Engineer: What surface does this minibinder cover on its target, an archaeal ChsH2 rubredoxin-like zinc ribbon domain-containing protein?

The target: MNFDTELENGNFIVAECKHCQKIVWPPSDFCNKCFRDVSWRKGAHEGKIIEFSRKNDSYFCLIEIEKSIRLIGKLSRGIPVEGQQVKIEKCGIENKNYNFEISLL

The starting binder: MDDEEFRNNKKVKVWIFEQFFQQQVNQVLQIMKQGNVPPSRQRKVRAELKEKEKGQEEIAEKVKTMSWAEIEQVMAPFHEEFEEIVKRALAQ

The predicted pose of the binder on its target:
């Protein structure tokens, strides 16, 4: 399973350690704690805002998903508040960077 | 806030540093698996990585108050150390 390929196709997947049953983030084929193979599954799309900043008419948001994944998402509508719940609407790769679009719940 | 304010936020700086560190660790582990490194050498490398992880936690707290110039000064030695670990892992 290739995280970059799946993300480029719009599929957000996460690595889970078969032994530790913890999420491996950043994504990897191997657990960085026990060095065992991971299994891949669809990642949760709901999360919460940790921090944010405004850029033009949108916001960059650092969000937390499944209590252990942190990533940057772009919010194009609404005004975020720390702790507010969000949802990943789209994901992909743009200019060699991971790209997540989010909305407020 | 704007992009500059976002990057200077304490939580964002810590997150960037932690992402960098974990990406380096993941890369070393991947290289060892792909390179069929012998188990005894793998154990040595994993012990080295565990020692780096202990130091990383203390540095992550300090990153909150560092400038980006200071953070880059901390990150550069880690990159060099991880490259050396890879070289040893792949050697006979």
């Amino acid at each position: 399973m290739n995280f970059d390929t799946e993300l480029e196709n719009g599929n957000f997947i996460v690595a889970e350690c078969k032994h530790c049953q913890k999420i491996v983030w950043p994504p990897s084929d191997f657990c960085n704690k026990c060095f065992r193979d991971v299994s891949w599954r669809k990642g949760a799309h709901e999360g919460k805002i940790i921090e944010f900043s405004r850029k033009n008419d949108s916001y960059f948001c650092l969000i937390e998903i499944e209590k252990s994944i942190r990533l940057i998402g772009k919010l194009s509508r609404g005004i975020p508040v720390e702790g507010q719940q969000v949802k990943i609407e789209k994901c992909g790769i743009e200019n060699k960077n991971y790209n997540f679009e989010i909305s407020l719940l | 806030m704007d992009d500059e304010e976002f990057r200077n936020n304490k939580k964002v700086k810590v997150w960037i540093f932690e992402q960098f560190f974990q990406q380096q660790v993941n890369q070393v582990l991947q290289i060892m698996k792909q390179g069929n490194v012998p188990p005894s050498r793998q154990r040595k490398v994993r012990a080295e990585l565990k020692e780096k992880e202990k130091g990383q936690e203390e540095i992550a707290e300090k990153v909150k108050t560092m400038s980006w110039a200071e953070i880059e000064q901390v990150m550069a030695p880690f990159h060099e150390e991880f490259e050396e670990i890879v070289k040893r892992a792949l050697a006979q």

Analyst: It covers strands bearing Glu51, Phe60, Leu62 and Arg70, and loops bearing Pro26, Phe30, Asn32 and Phe35. The binder's first helix spans both regions. All structures and binding effects here are computed, not measured.

Engineer: Binder Asn26 hydrogen-bonds to the backbone of target Pro26 and rests against Ser28. In what direction, if any, would N26F move binding?

Analyst: Downward, by prediction. The ring touches target Val24, Pro26, Ser28 and Asn32, but that probably cannot repay the lost hydrogen bond.

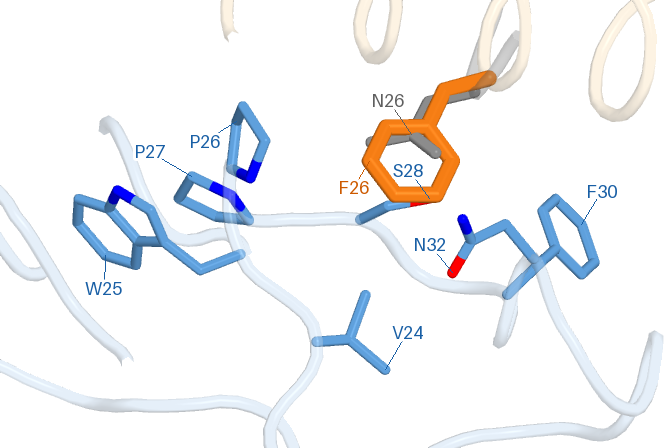
N26F near target Pro26 and Ser28, with the old side chain gray, the new one orange and target residues blue. The close-ups each come from a single predicted structure, whose polar contacts are dashed; the discussion ignores those that don't recur across predictions.

Engineer: Binder Gln19 lies against target Pro26. Is the Q19R mutant a stronger binder than the parent sequence, or a weaker one?

Analyst: A weaker one, as modelled. Arginine only grazes that proline, and binder Gln30 loses target Phe30. The longer, charged side chain may fit less snugly.

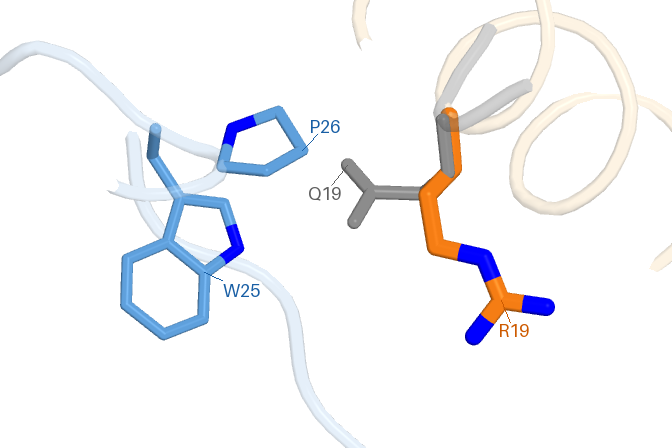
Q19R beside target Trp25 and Pro26.

Engineer: Binder Glu53, in the second helix, has no lasting target contact. What happens to binding with E53K?

Analyst: It is predicted to deteriorate. Lysine finds no partner either, while binder Asn26 loses its hydrogen bond to target Pro26. The local contacts don't explain why.

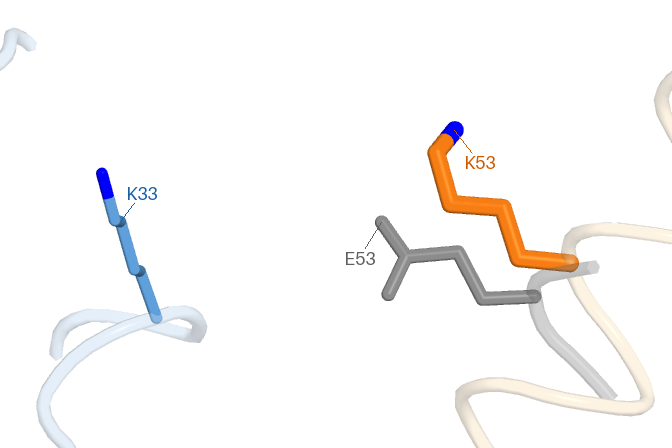
E53K with target Lys33.

Engineer: Binder Lys11 forms a salt bridge with target Glu51, binder Leu29 touches target Asn32 and Phe35, and binder Lys33 meets target Phe30 and Phe35. Which way would K11S+L29Y+K33P move binding?

Analyst: Sharply downward in the predictions, with no reliable placement on the target. Removing the charge, adding bulk or putting proline in a helix could each contribute.

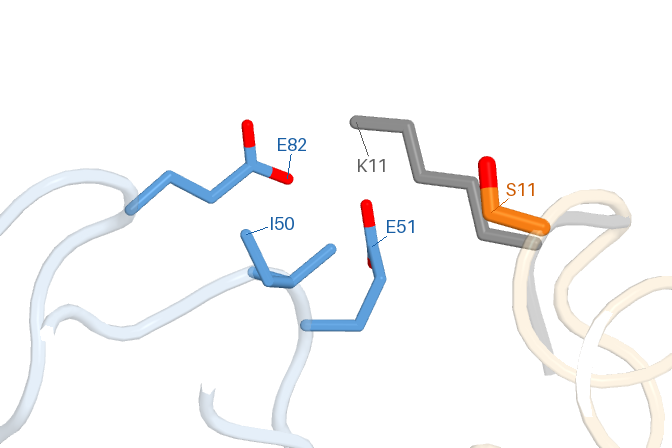
K11S, overlaid on the parent sequence's pose, near target Ile50 and Glu51.

Engineer: Binder Gln22 touches target Pro26 and hydrogen-bonds to target Asn32. Is Q22N stronger or weaker?

Analyst: Stronger, by prediction, so it becomes the parent sequence. The shorter asparagine only brushes target Trp25, Pro26 and Asn32, leaving the gain unexplained.

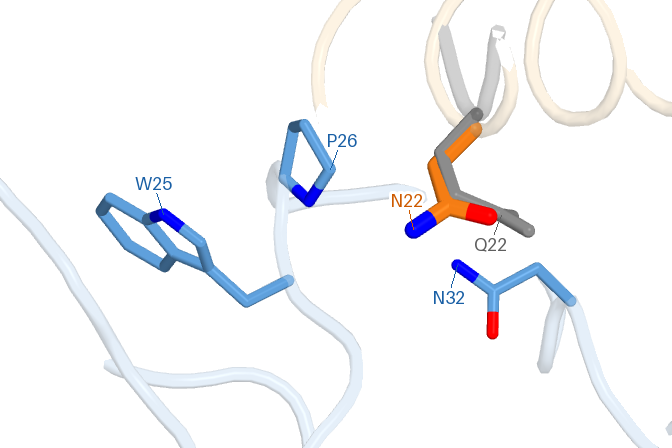
Q22N near target Trp25, Pro26 and Asn32.

Engineer: Binder Leu29 now sits against target Phe30 and Phe35. What happens with L29I?

Analyst: Predicted binding improves, and the mutation is kept. Isoleucine holds both rings and adds target Asn32, while binder Met32, Lys33 and Val45 gain contact with target Phe35. Branching nearer the backbone may help these neighbours settle around that ring.

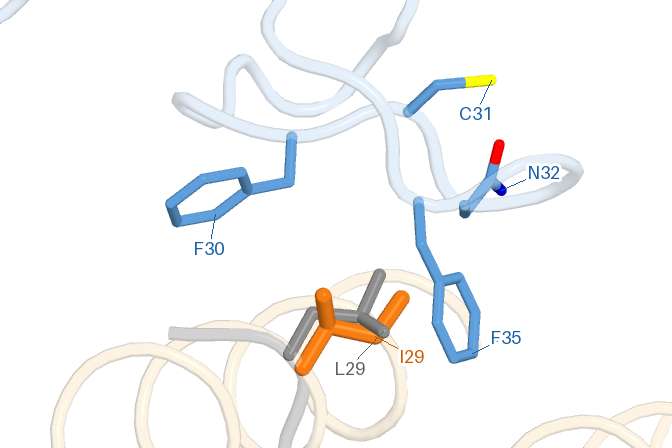
L29I among target Phe30, Asn32 and Phe35.

Engineer: Binder Trp15 covers target Leu62, Arg70 and Ile72 and hydrogen-bonds to the arginine's backbone. Where would W15T move binding?

Analyst: Predicted binding stays about level, so tryptophan remains. Threonine still touches target Leu62 and Arg70, though binder Phe6 and Val12 no longer rest on target Glu51. Binder Gln19 takes over the backbone hydrogen bond, which may compensate.

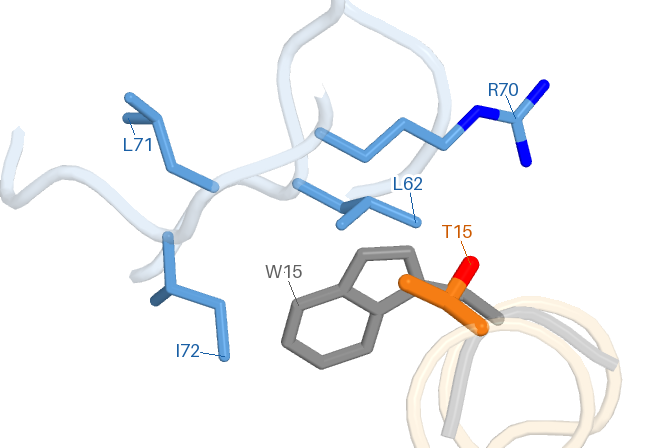
W15T against target Leu62, Arg70 and Ile72.

Engineer: Binder Gln23 touches target Pro26, binder Gln30 touches target Phe30, and binder Ile29 meets target Phe30, Asn32 and Phe35. Is Q23E+I29E+Q30V stronger or weaker than the parent sequence?

Analyst: Far weaker, as computed, with no dependable bound arrangement. A carboxylate among aromatic rings is a plausible cause, but this mutant doesn't isolate it.

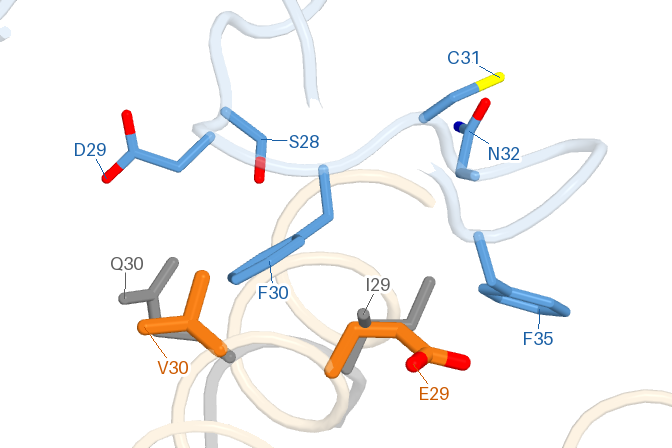
I29E+Q30V near target Phe30, Asn32 and Phe35.

Engineer: Binder Arg46 reaches target Phe35 from the second helix. What happens when the binder carries R46F?

Analyst: Binding is expected to stay roughly level, so the mutation is dropped. The new ring and binder Lys50 touch target Phe35, but binder Met32, Val45 and Leu49 let go, suggesting an even trade.

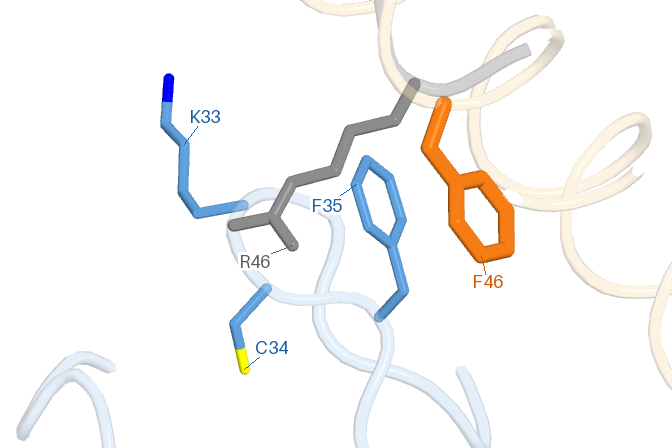
R46F beside target Lys33, Cys34 and Phe35.

Engineer: Binder Ile29, Val45 and Arg46 all touch target Phe35. In what direction would I29F+V45A+R46Q move binding?

Analyst: Downward, by prediction. Binder Phe29 trades target Phe30 for Cys31. Binder Gln46 and Gln42 touch target Phe35, but Ala45 and Leu49 disengage. The fit around the rings probably suffers, though no single mutation can be blamed.

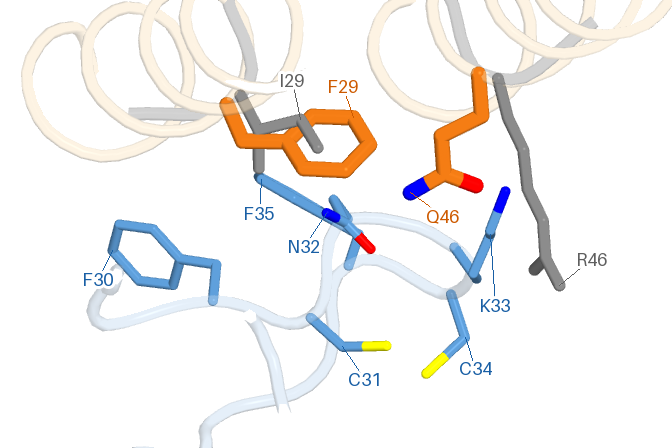
I29F+R46Q around target Phe30, Cys31 and Phe35.

Engineer: Binder Asp3, in the opening loop, hydrogen-bonds to target Ser53, while binder Met32 and Val45 touch target Phe35. Which describes D3K+M32W+V45W, stronger or weaker?

Analyst: Much weaker, as modelled. Binder Lys3 makes a backbone hydrogen bond to target Ser53, which binder Met1 now touches. Binder Trp32 retains target Phe35, but Trp45 has no stable contact. The tryptophans may be too bulky, although the charge reversal could also matter.

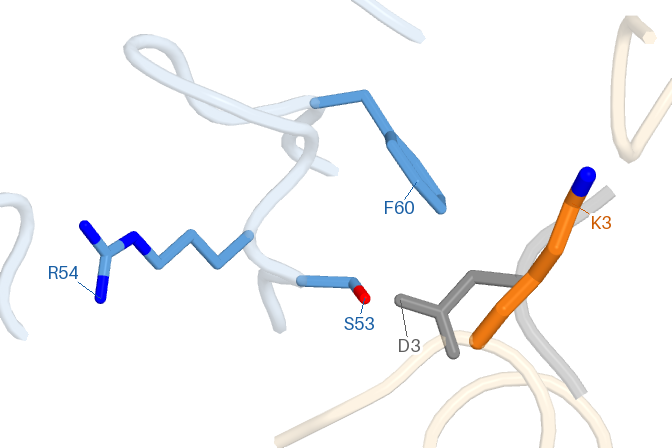
D3K near target Ser53, Arg54 and Phe60.

Engineer: Binder Glu5 has no persistent contact, Trp15 still covers target Leu62, Arg70 and Ile72, and binder Glu53 now forms a salt bridge with target Lys33. What happens with E5I+W15T+E53R?

Analyst: Predicted binding improves, and all three enter the parent sequence. Binder Ile5 lies against target Lys55 and Phe60, with a backbone hydrogen bond to Ser53. Binder Thr15 touches target Leu62 and hydrogen-bonds to Arg70, while binder Arg53 has no steady partner. Binder Asn9 and Lys10 gain hydrogen bonds to target Phe52 and Glu51, respectively. Closer seating along the strands may explain the gain. W15T alone is about neutral, but the other mutations aren't separated.

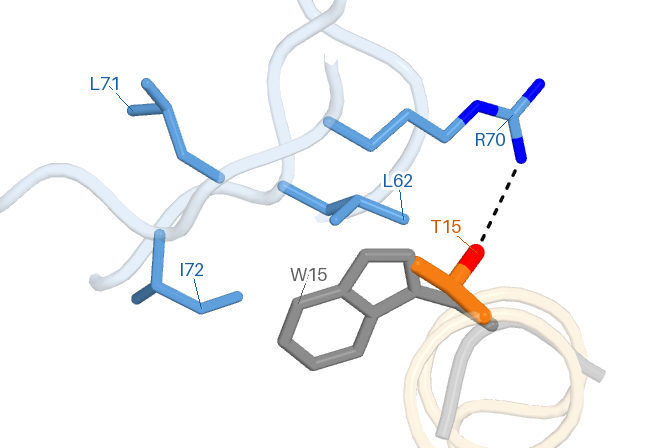
W15T in the combined mutant, near target Leu62 and Arg70.

Engineer: Binder Lys11 rests on target Ile50 and Glu51, with a backbone hydrogen bond to the latter. Which way would K11E move binding?

Analyst: Steeply downward, by prediction, despite a new salt bridge to target Arg70. Glutamate still touches target Glu51, so like charges probably repel. Binder Asn9 also loses its bond to target Phe52, and binder Asn26 and Ile29 lose their hold on target Asn32.

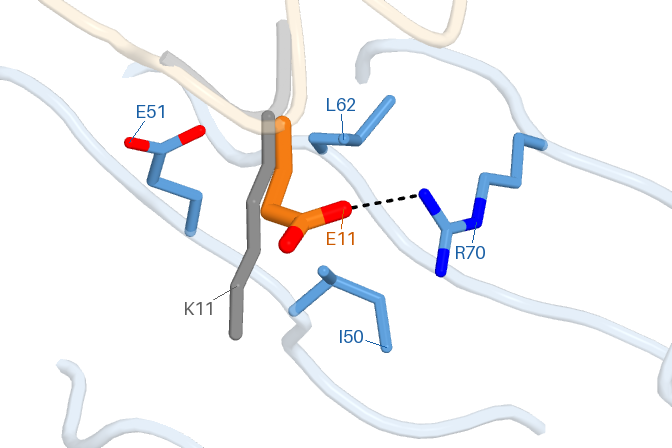
K11E near target Ile50, Glu51 and Arg70.

Engineer: Binder Ile29 nestles against target Phe30, Asn32 and Phe35. Is I29R a stronger binder or a weaker one?

Analyst: A far weaker one in the predictions, which cannot place it confidently. This aromatic patch probably suits a compact hydrophobic side chain much better than a long, charged one.

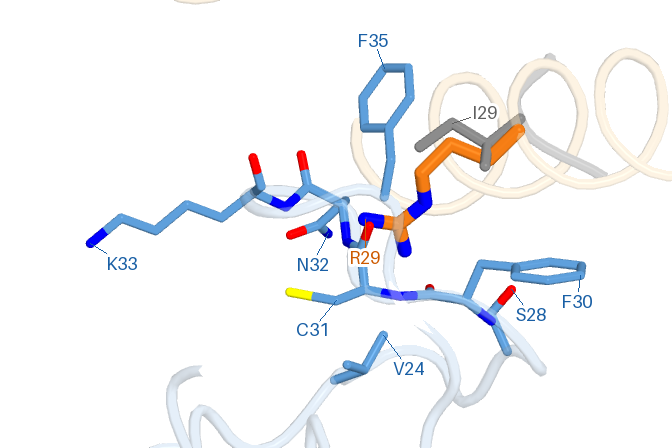
I29R, overlaid on the parent sequence's pose, near target Phe30 and Phe35.

Engineer: Binder Leu49, in the second helix, leans on target Phe35. What happens with L49Y?

Analyst: Computed binding hardly changes, so leucine stays. Tyrosine makes no lasting contact, and binder Gln30 and Lys33 lose target Phe30 and Phe35, respectively. Binder Val25 picks up target Asn32 and Phe35, perhaps offsetting that.

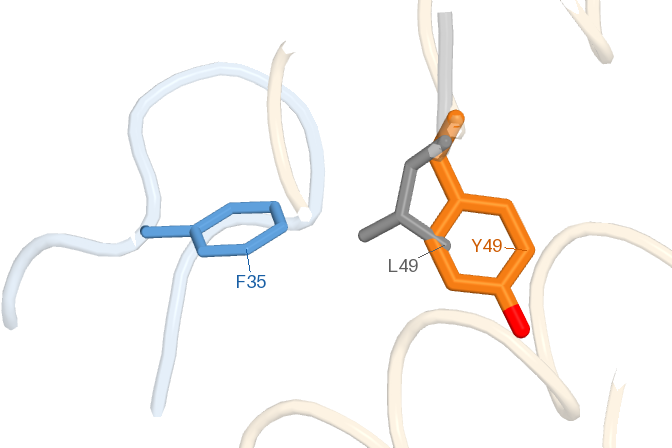
L49Y with target Phe35.

Engineer: Binder Thr15 touches target Leu62 and Arg70, hydrogen-bonding to the latter. In what direction would T15V move binding?

Analyst: Downward, as modelled. Valine touches the same residues without the hydrogen bond. Binder Lys10 loses its bond to target Glu51, and binder Lys11 leaves target Ile50. Valine nearly matches threonine in shape, so the missing hydroxyl is the likely cause.

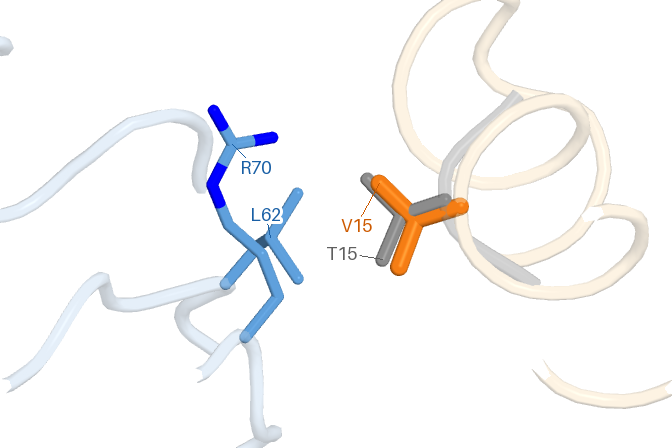
T15V against target Leu62 and Arg70.

Engineer: Which design is best overall?

Analyst: The one carrying E5I+W15T+Q22N+L29I+E53R. It is predicted to bind far better than the start, with a confidently modelled interface.

Its sequence: MDDEIFRNNKKVKVTIFEQFFNQQVNQVIQIMKQGNVPPSRQRKVRAELKEKRKGQEEIAEKVKTMSWAEIEQVMAPFHEEFEEIVKRALAQ

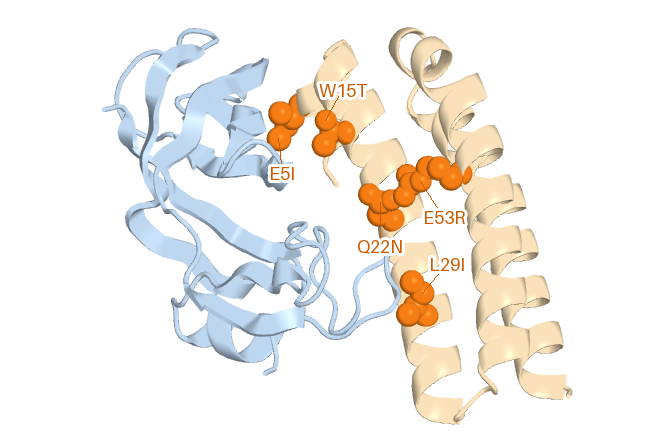
The final complex, with the target pale blue, the binder pale orange and side chains that differ from the start as orange spheres.

Engineer: What does this target want from a binder?

Analyst: On the target's loops, the predictions favor compact, hydrophobic isoleucine at binder position 29, with binder Met32, Lys33, Arg46 and Leu49 surrounding target Phe35. Positions 46 and 49 each tolerate an aromatic replacement without benefit. Near target Pro26, they favor amides on the binder: Gln19, the short Asn22 and the hydrogen-bonding Asn26.

Along the strands, they favor a closely seated opening loop, with binder Ile5 and Phe6 against target Phe60, and binder Lys11 beside target Glu51. Binder position 15 accepts tryptophan or threonine, both able to touch target Leu62 and hydrogen-bond to Arg70.

On the binder, the predictions argue most strongly against glutamate at 11 and arginine at 29, and also against phenylalanine at 26, arginine at 19, valine at 15 and lysine at 53. Proline in the first helix and extra bulk at 29, 32 or 45 look risky too, though that evidence comes mostly from combined mutations.